# Nanobody substitutions against the molybdopterin converting factor small subunit

The target is the small subunit of molybdopterin converting factor from Halobacteria.

Target sequence: MQLECVFFGPFREAVGRKTVPHETDAATIGELLLELEADYPSLAGELVAGDGAELAGDTVVTIDRRHVTQLDGLETRLTDDIVVRLVPSVYGG

Starting nanobody, numbered sequentially along the chain: QLQLVESGGGLVQAGGSMRLSCAASRNIYYYRMGWHRQAPGKQRELVAKIFFHAADYADSVKGRFTISRDNTKNTVYLQMNSLKVEDTAVYYCAARDFRRRETYWGQGTQVTVSS

In silico complex, binder last:
Amino acid sequence: MQLECVFFGPFREAVGRKTVPHETDAATIGELLLELEADYPSLAGELVAGDGAELAGDTVVTIDRRHVTQLDGLETRLTDDIVVRLVPSVYGG
Amino acid sequence: QLQLVESGGGLVQAGGSMRLSCAASRNIYYYRMGWHRQAPGKQRELVAKIFFHAADYADSVKGRFTISRDNTKNTVYLQMNSLKVEDTAVYYCAARDFRRRETYWGQGTQVTVSS
């Protein structure tokens, strides 16, 4: 599966660029976020809460401009060629 | 180290049903759990996978097989209905840890479907 990850604010600085093409065997947002923390150690603990059950803090994740909390949360399915946007909640959420 | 032990395999007639179990040595909450199978002379193939409650199936088993998990027992199940001779294979339980980029495998359980 091929998709795009777009990083904003501190996440963009932590990764070193805004847009990253990403190939993955992840099927859900939760799996993808865990994989991104492994790929970018500077993001460790910043995307998924320590138990892996929810988004860390007030981090915003969208798929094609829809917030995953309005979908199935971490269980939201991925499809090929989607855009995933990762926004740290510097604005309170 | 995560250990996985499959059980429930055996001989069954075509059209029958069978339930496989996979017991994990630790909490499976954070893992994508799955069942793979390997028929003689074939490559190992994904049958079903589940992350939390999000389940996916190979096209060849959709509508016939159901994957489920019981986190209180650290156990994953594969309910196999309407079995066909082509379902004959060794079935392996797998656990994918995306945070460590590792996959853990059981030793497998034989399923044989006779006509």

Nothing here has been assayed: all structures and effects on binding are a model's predictions.

## D56E

The first mutant carries D56E in CDR2, and it is predicted to be strongly deleterious. In the starting design, binder D56 forms a salt bridge with target R77. With glutamate there, the model cannot place the nanobody reliably.

Both side chains end in a carboxylate, so charge alone is apparently not enough. The extra methylene may push that group out of position, although there is no trustworthy structure to confirm it. The starting design remains the incumbent, the best design so far.

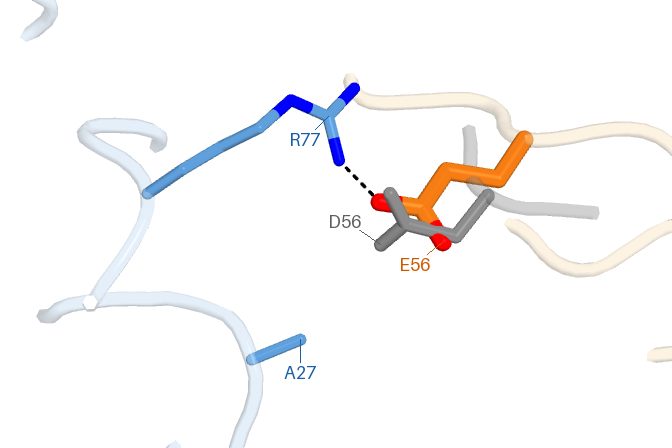
D56E is shown near target A27 and R77, with the old side chain in gray, the new one in orange and target residues in blue. Throughout, dashed lines are the polar contacts of just the one model drawn; the text goes by what most predictions agree on, which may be fewer bonds.

## F51Y

F51Y, also in CDR2, is predicted to be strongly beneficial. The binder's phenylalanine lies against target T28 and the helix residues G30, E31 and L34. Tyrosine keeps T28, G30 and E31 but gives up L34.

Elsewhere, binder H53 gains a backbone hydrogen bond to target E75. Binder Y29 loses its packing with target A53, binder Y30 its hydrogen bond to the backbone of target D51, and binder F98 its contact with target D25. A ring with a polar tip may suit this partly polar patch, but the hydroxyl has no evident hydrogen-bond partner, and the contacts do not explain so large a gain. The F51Y mutant becomes the incumbent.

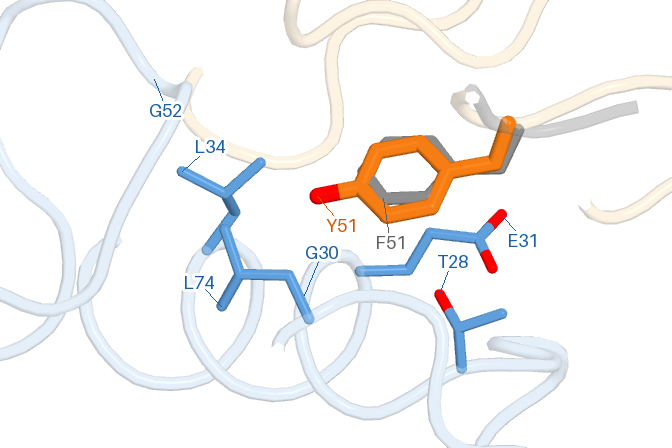
F51Y is drawn among target T28, G30, E31, L34, G52 and L74.

## A54L

For A54L in CDR2, the predicted effect is strongly deleterious. Binder A54 only grazes target T28, E75 and R77, and the leucine mutant has no dependable binding mode.

Light contact does not guarantee much spare room. One reading is that leucine reaches too far for the gap and disturbs the neighbouring CDR2 residues that bond to target E75 and R77. The incumbent keeps alanine.

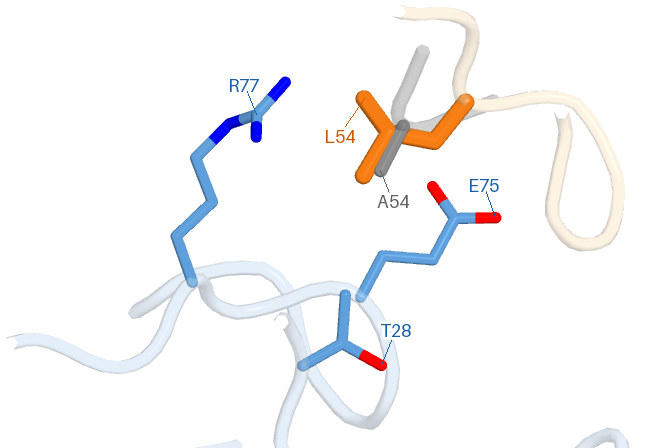
A54L appears beside target T28, E75 and R77.

## Y30T

The CDR1 substitution Y30T is predicted to be beneficial. In the incumbent, binder Y30 rests against target L34, D51 and G52, whereas threonine touches only G52.

The design therefore improves while shedding contacts, which leaves the reason unclear. A compact side chain may simply be easier to fit beside this target loop than a bulky ring. Y30T is carried forward along with F51Y.

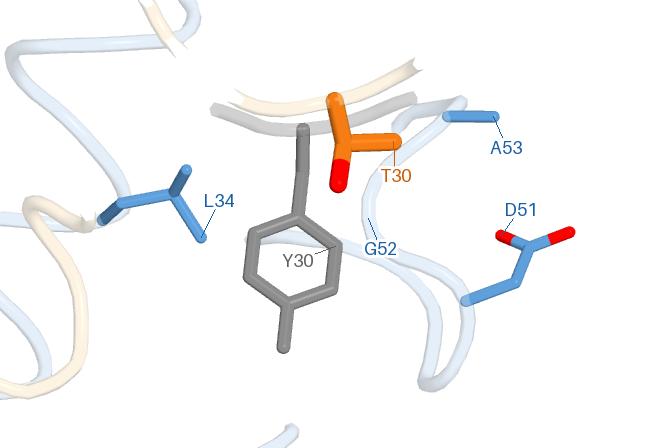
Y30T is shown with target L34, D51, G52 and A53.

## R32E, Y51N and R101D

Combining R32E, Y51N and R101D, one in each CDR, is predicted to be highly deleterious. In the incumbent, binder R32 lies against target E31, and binder Y51 covers target T28, G30, E31 and L74. Binder R101 touches target A38 and forms a salt bridge with target D39. The mutant yields no credible complex.

Two charge reversals facing an acidic helix probably cause repulsion, and asparagine also removes an aromatic packing surface. The damage cannot be assigned to any one substitution, and none is kept.

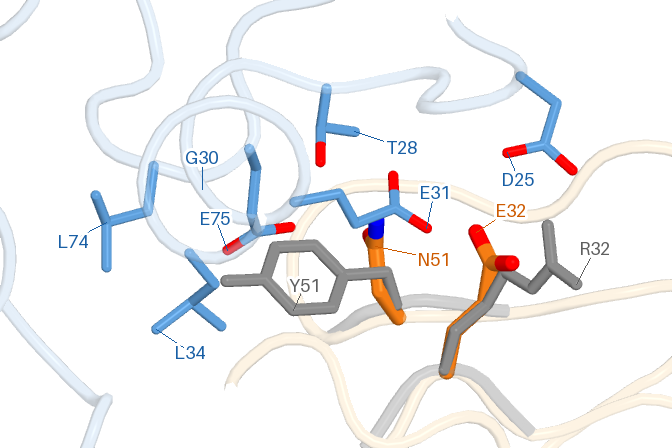
Y51N and R32E are laid onto the incumbent's pose, near target D25, T28, G30, E31 and L74.

## Y51F, F52L and A54P

A mutant with Y51F, F52L and A54P, all in CDR2, is predicted to be strongly deleterious. Beforehand, binder Y51 spans target T28, G30, E31 and L74, binder F52 sits on target L74 and E75, and binder A54 is barely in contact. Afterwards, the nanobody's placement is uncertain.

Y51F undoes an earlier gain, while proline restricts the backbone and removes an amide hydrogen in a loop that bonds to the target through its main chain. Either could hurt, but this mutant does not separate them from F52L. The incumbent stands.

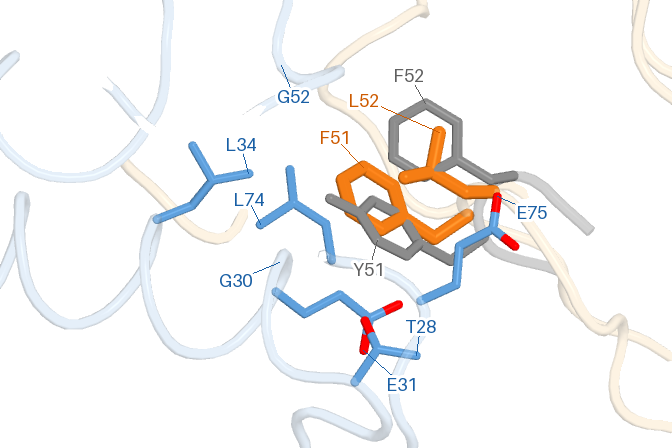
Y51F and F52L are pictured with target T28, G30, E31, L74 and E75.

## Y29L, H53R and A55W

Together, Y29L in CDR1 and H53R and A55W in CDR2 are predicted to be strongly deleterious. Binder Y29 only brushes target A53, and leucine is similarly marginal near target D51 and A53. Binder R53 and W55 preserve the backbone hydrogen bonds to target E75 and R77, respectively, but their larger side chains add no contacts.

The changes show up elsewhere. Binder Y51 and F52 both lose target L74, binder F98 trades target L34 for D25, and binder R101 gains packing and a salt bridge with target E35. The lost hydrophobic packing may outweigh the added ion pair, though the substitution responsible is unknown. All three are dropped.

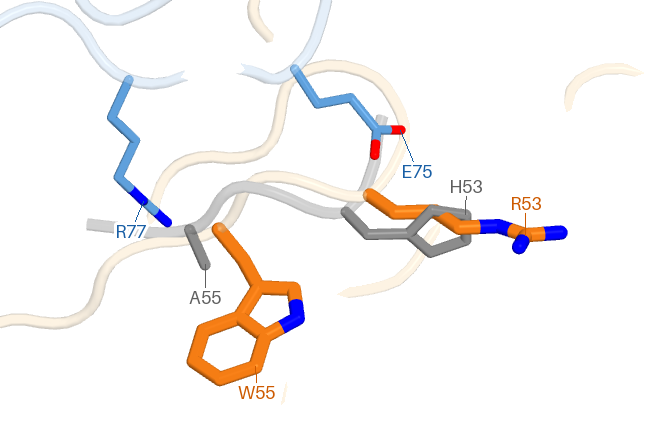
H53R and A55W are shown next to target E75 and R77.

## F98D

In CDR3, F98D is predicted to be severely deleterious. Binder F98 lies across target A26, E31, L34 and E35, and with aspartate the model finds no convincing bound arrangement.

An acidic patch can still offer a good seat for a ring, because glutamates have nonpolar methylenes beneath their charged tips. Aspartate likely forfeits that packing while bringing a negative charge close to target E31 and E35. Phenylalanine stays.

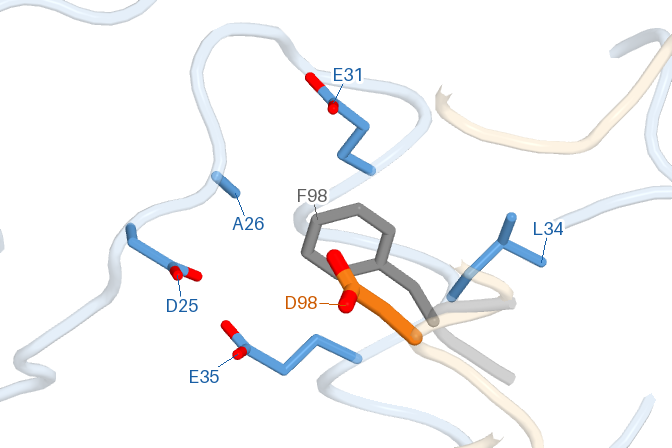
F98D is superimposed on the incumbent's pose, with target D25, A26, E31, L34 and E35.

## F52L

On its own, F52L is predicted to be neutral. Leucine covers target L74 and E75 just as phenylalanine does. Nearby, binder H53 swaps its backbone hydrogen bond to target E75 for a side-chain one, and binder A54 settles against the same glutamate. Binder R99 loses a hydrogen bond to the backbone of target V48.

This position seems content with a hydrophobic side chain that has no ring. That also points to Y51F, A54P or the combination as the trouble in the earlier CDR2 triple. The incumbent is unchanged.

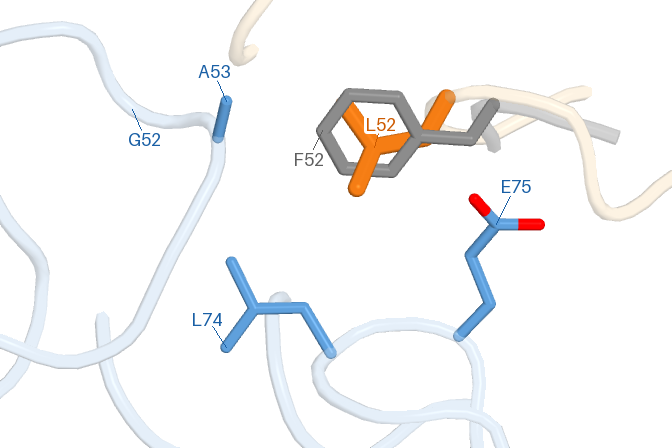
F52L is drawn beside target G52, A53, L74 and E75.

## T30S, R32K and H53K

The prediction for T30S and R32K in CDR1, plus H53K in CDR2, is strongly deleterious. In the incumbent, binder T30 contacts target G52, binder R32 leans on target E31, and the backbone of binder H53 bonds to target E75. No reliable complex emerges for the mutant.

Conservative swaps still change things: serine lacks threonine's methyl, and lysine keeps arginine's charge without its flat guanidinium group. Those losses, or replacing the histidine ring with a flexible chain, could be responsible. None goes forward.

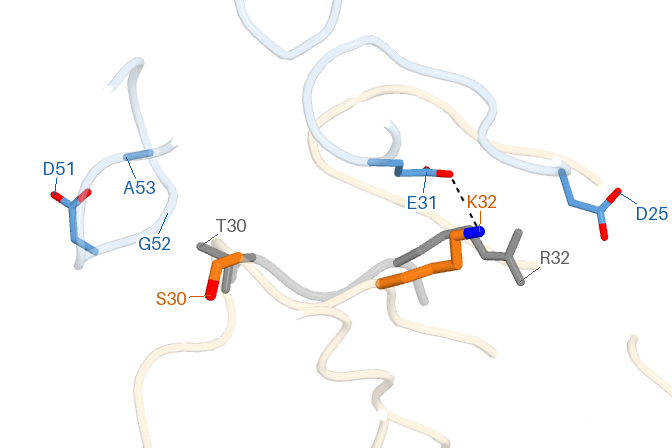
R32K and T30S appear with target D25, E31, D51, G52 and A53.

## Y29I, F52L and A54V

Y29I in CDR1, joined by F52L and A54V in CDR2, is predicted to be beneficial. Where binder Y29 hardly reaches target A53, isoleucine rests on target G52. Binder L52 retains target L74 and E75 and adds target A53. Binder V54 turns alanine's glancing approach into packing against target T28 and E75.

Around them, binder T30 picks up target L34, and binder H53 adds packing and a side-chain hydrogen bond with target E75. Binder Y51 loses target L74, binder R99 its bond to the target V48 backbone, and binder R101 its contact with target A38.

Valine is shorter than leucine, so it may fill a gap at binder position 54 that leucine overfills. F52L alone is predicted to be neutral, but neither Y29I nor A54V is isolated, so the credit belongs to the set. All three enter the incumbent.

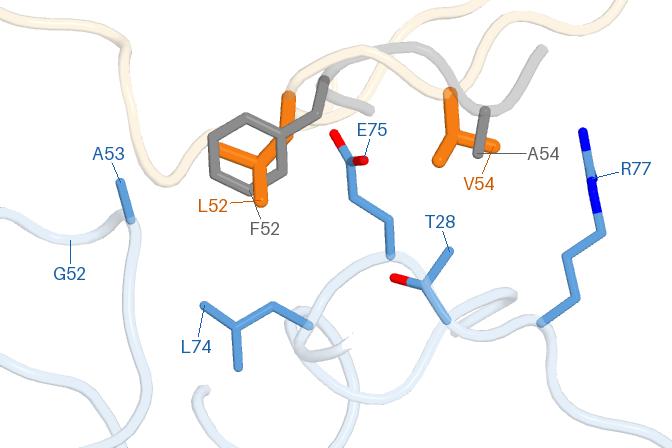
F52L and A54V are shown among target T28, A53, L74, E75 and R77.

## V54R, F98Y and R101K

The mutant carrying V54R in CDR2 with F98Y and R101K in CDR3 is predicted to be highly deleterious. In the incumbent, binder V54 fits against target T28 and E75, and binder F98 against target D25, A26, E31 and E35. Binder R101 lies along target E35 and pairs with the charges of E35 and D39. The mutant cannot be positioned with confidence.

Arginine at binder position 54 could crowd the site as leucine seems to, and the new tyrosine hydroxyl may be hard to accommodate. Neither idea is tested separately, and the incumbent holds.

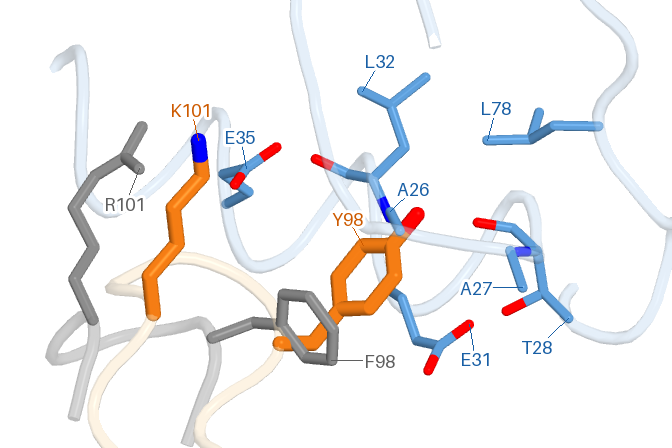
F98Y and R101K are overlaid on the incumbent's pose, with target residues including A26, T28, E31 and E35.

## H53K, F98H and R101H

Making H53K in CDR2 alongside F98H and R101H in CDR3 is predicted to be strongly deleterious. Binder H53 normally engages target E75 through packing and both backbone and side-chain hydrogen bonds, while binder F98 and R101 hold the target's acidic helix. The model settles on no trustworthy pose for this mutant.

Histidine is smaller and more polar than phenylalanine and, unlike arginine, is mostly uncharged at neutral pH. CDR3 may thus lose packing and attraction just as CDR2 loses its fit around target E75. These substitutions are discarded.

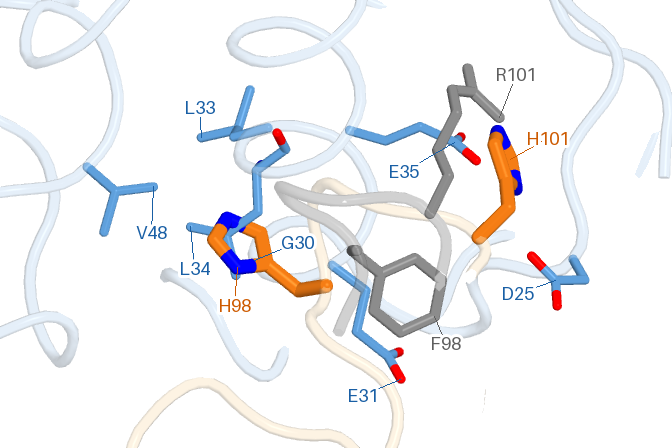
F98H and R101H are placed on the incumbent's pose, near target D25, E31, L34 and E35.

## A55M

A55M in CDR2 comes out neutral in the prediction. Binder A55 hydrogen-bonds to target R77 through its backbone, and methionine makes the same bond without adding anything.

A main-chain interaction can be fairly indifferent to the side chain, which fits its survival in the earlier mutant containing A55W. The incumbent retains alanine.

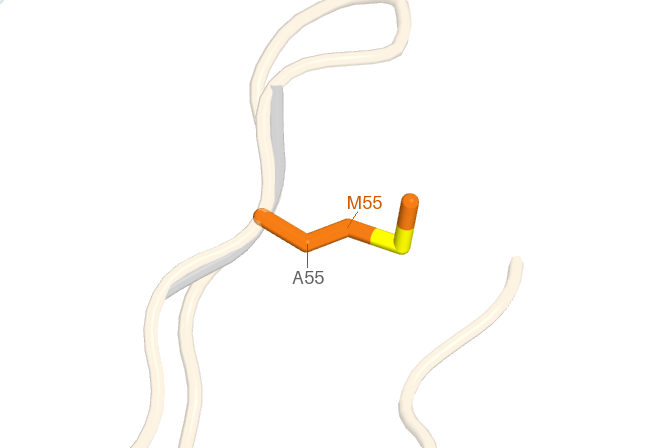
A55M is shown with no target residue close enough to draw.

## R101Q

The CDR3 substitution R101Q is predicted to be neutral. Arginine contacts target E35 and forms salt bridges with E35 and D39. Glutamine instead leans on target A38 and hydrogen-bonds to D39, while binder F98 loses target D25.

Exposed salt bridges often contribute little once the loss of bound water is paid for, which may be why an uncharged hydrogen-bond donor suffices. Losing this charge alone is thus unlikely to explain the triples containing R101D or R101H. Arginine remains in the incumbent.

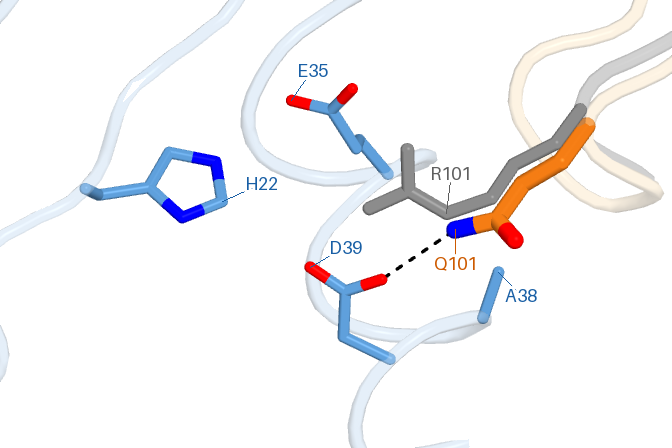
R101Q is drawn with target H22, E35, A38 and D39.

## Y51K

Y51K in CDR2 is predicted to be strongly deleterious. Binder Y51 sits over target T28, G30 and E31, and the lysine mutant has no well-defined placement.

Lysine could in principle pair with target E31, but it offers no flat face to lay over the backbone exposed at target G30. With tyrosine ahead of both phenylalanine and lysine, the likely preference is a ring with a polar tip. Tyrosine is retained.

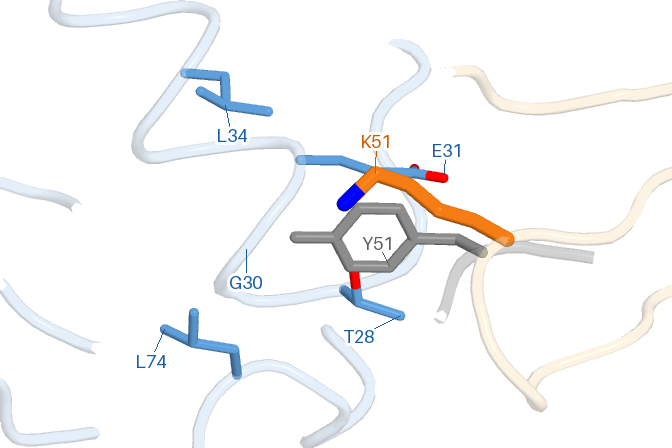
Y51K appears beside target T28, G30, E31, L34 and L74.

## The design with Y29I, Y30T, F51Y, F52L and A54V

The best design overall carries these five substitutions. Together they are predicted to be strongly beneficial relative to the start, and the interface is modelled with confidence.

Final sequence: QLQLVESGGGLVQAGGSMRLSCAASRNIITYRMGWHRQAPGKQRELVAKIYLHVADYADSVKGRFTISRDNTKNTVYLQMNSLKVEDTAVYYCAARDFRRRETYWGQGTQVTVSS

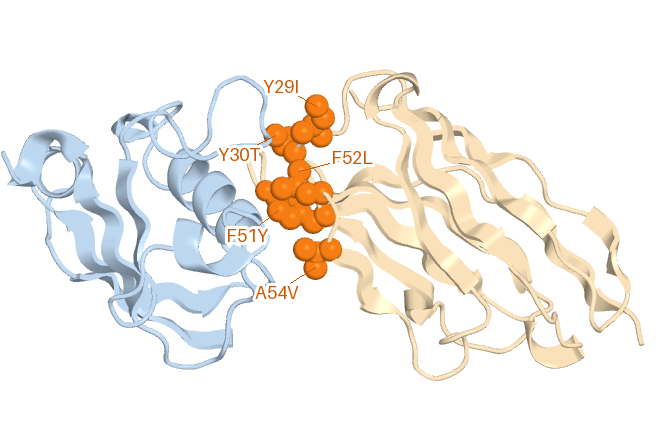
The whole final complex shows the target in pale blue and the binder in pale orange, with side chains that differ from the start as orange spheres.

## What this target wants from a binder

The predictions favor aromatic packing on the target's acidic helix and the loop before it: binder Y51 over target T28, G30 and E31, and binder F98 over target D25, A26, E31 and E35.

They also favor a close fit between CDR2 and target L74, E75 and R77. On the binder, that means leucine or phenylalanine at 52, a compact residue such as valine at 54, and aspartate at 56. Binder H53 and the backbone of position 55 supply hydrogen bonds. In CDR1, threonine is preferred to tyrosine at 30, and I29, supported only in combination, joins it against target G52.

Binder R32, R96 and R99 form modelled salt bridges with target E31, D25 and E37, respectively, though none is varied alone. Binder position 101 tolerates glutamine, and 55 tolerates methionine.

The predictions argue against swapping either key aromatic for a charged residue, lengthening binder D56 to glutamate, or putting leucine at binder position 54. Adding acidic residues opposite the helix also looks unfavorable, as does assuming that a chemically similar side chain will fit the same way.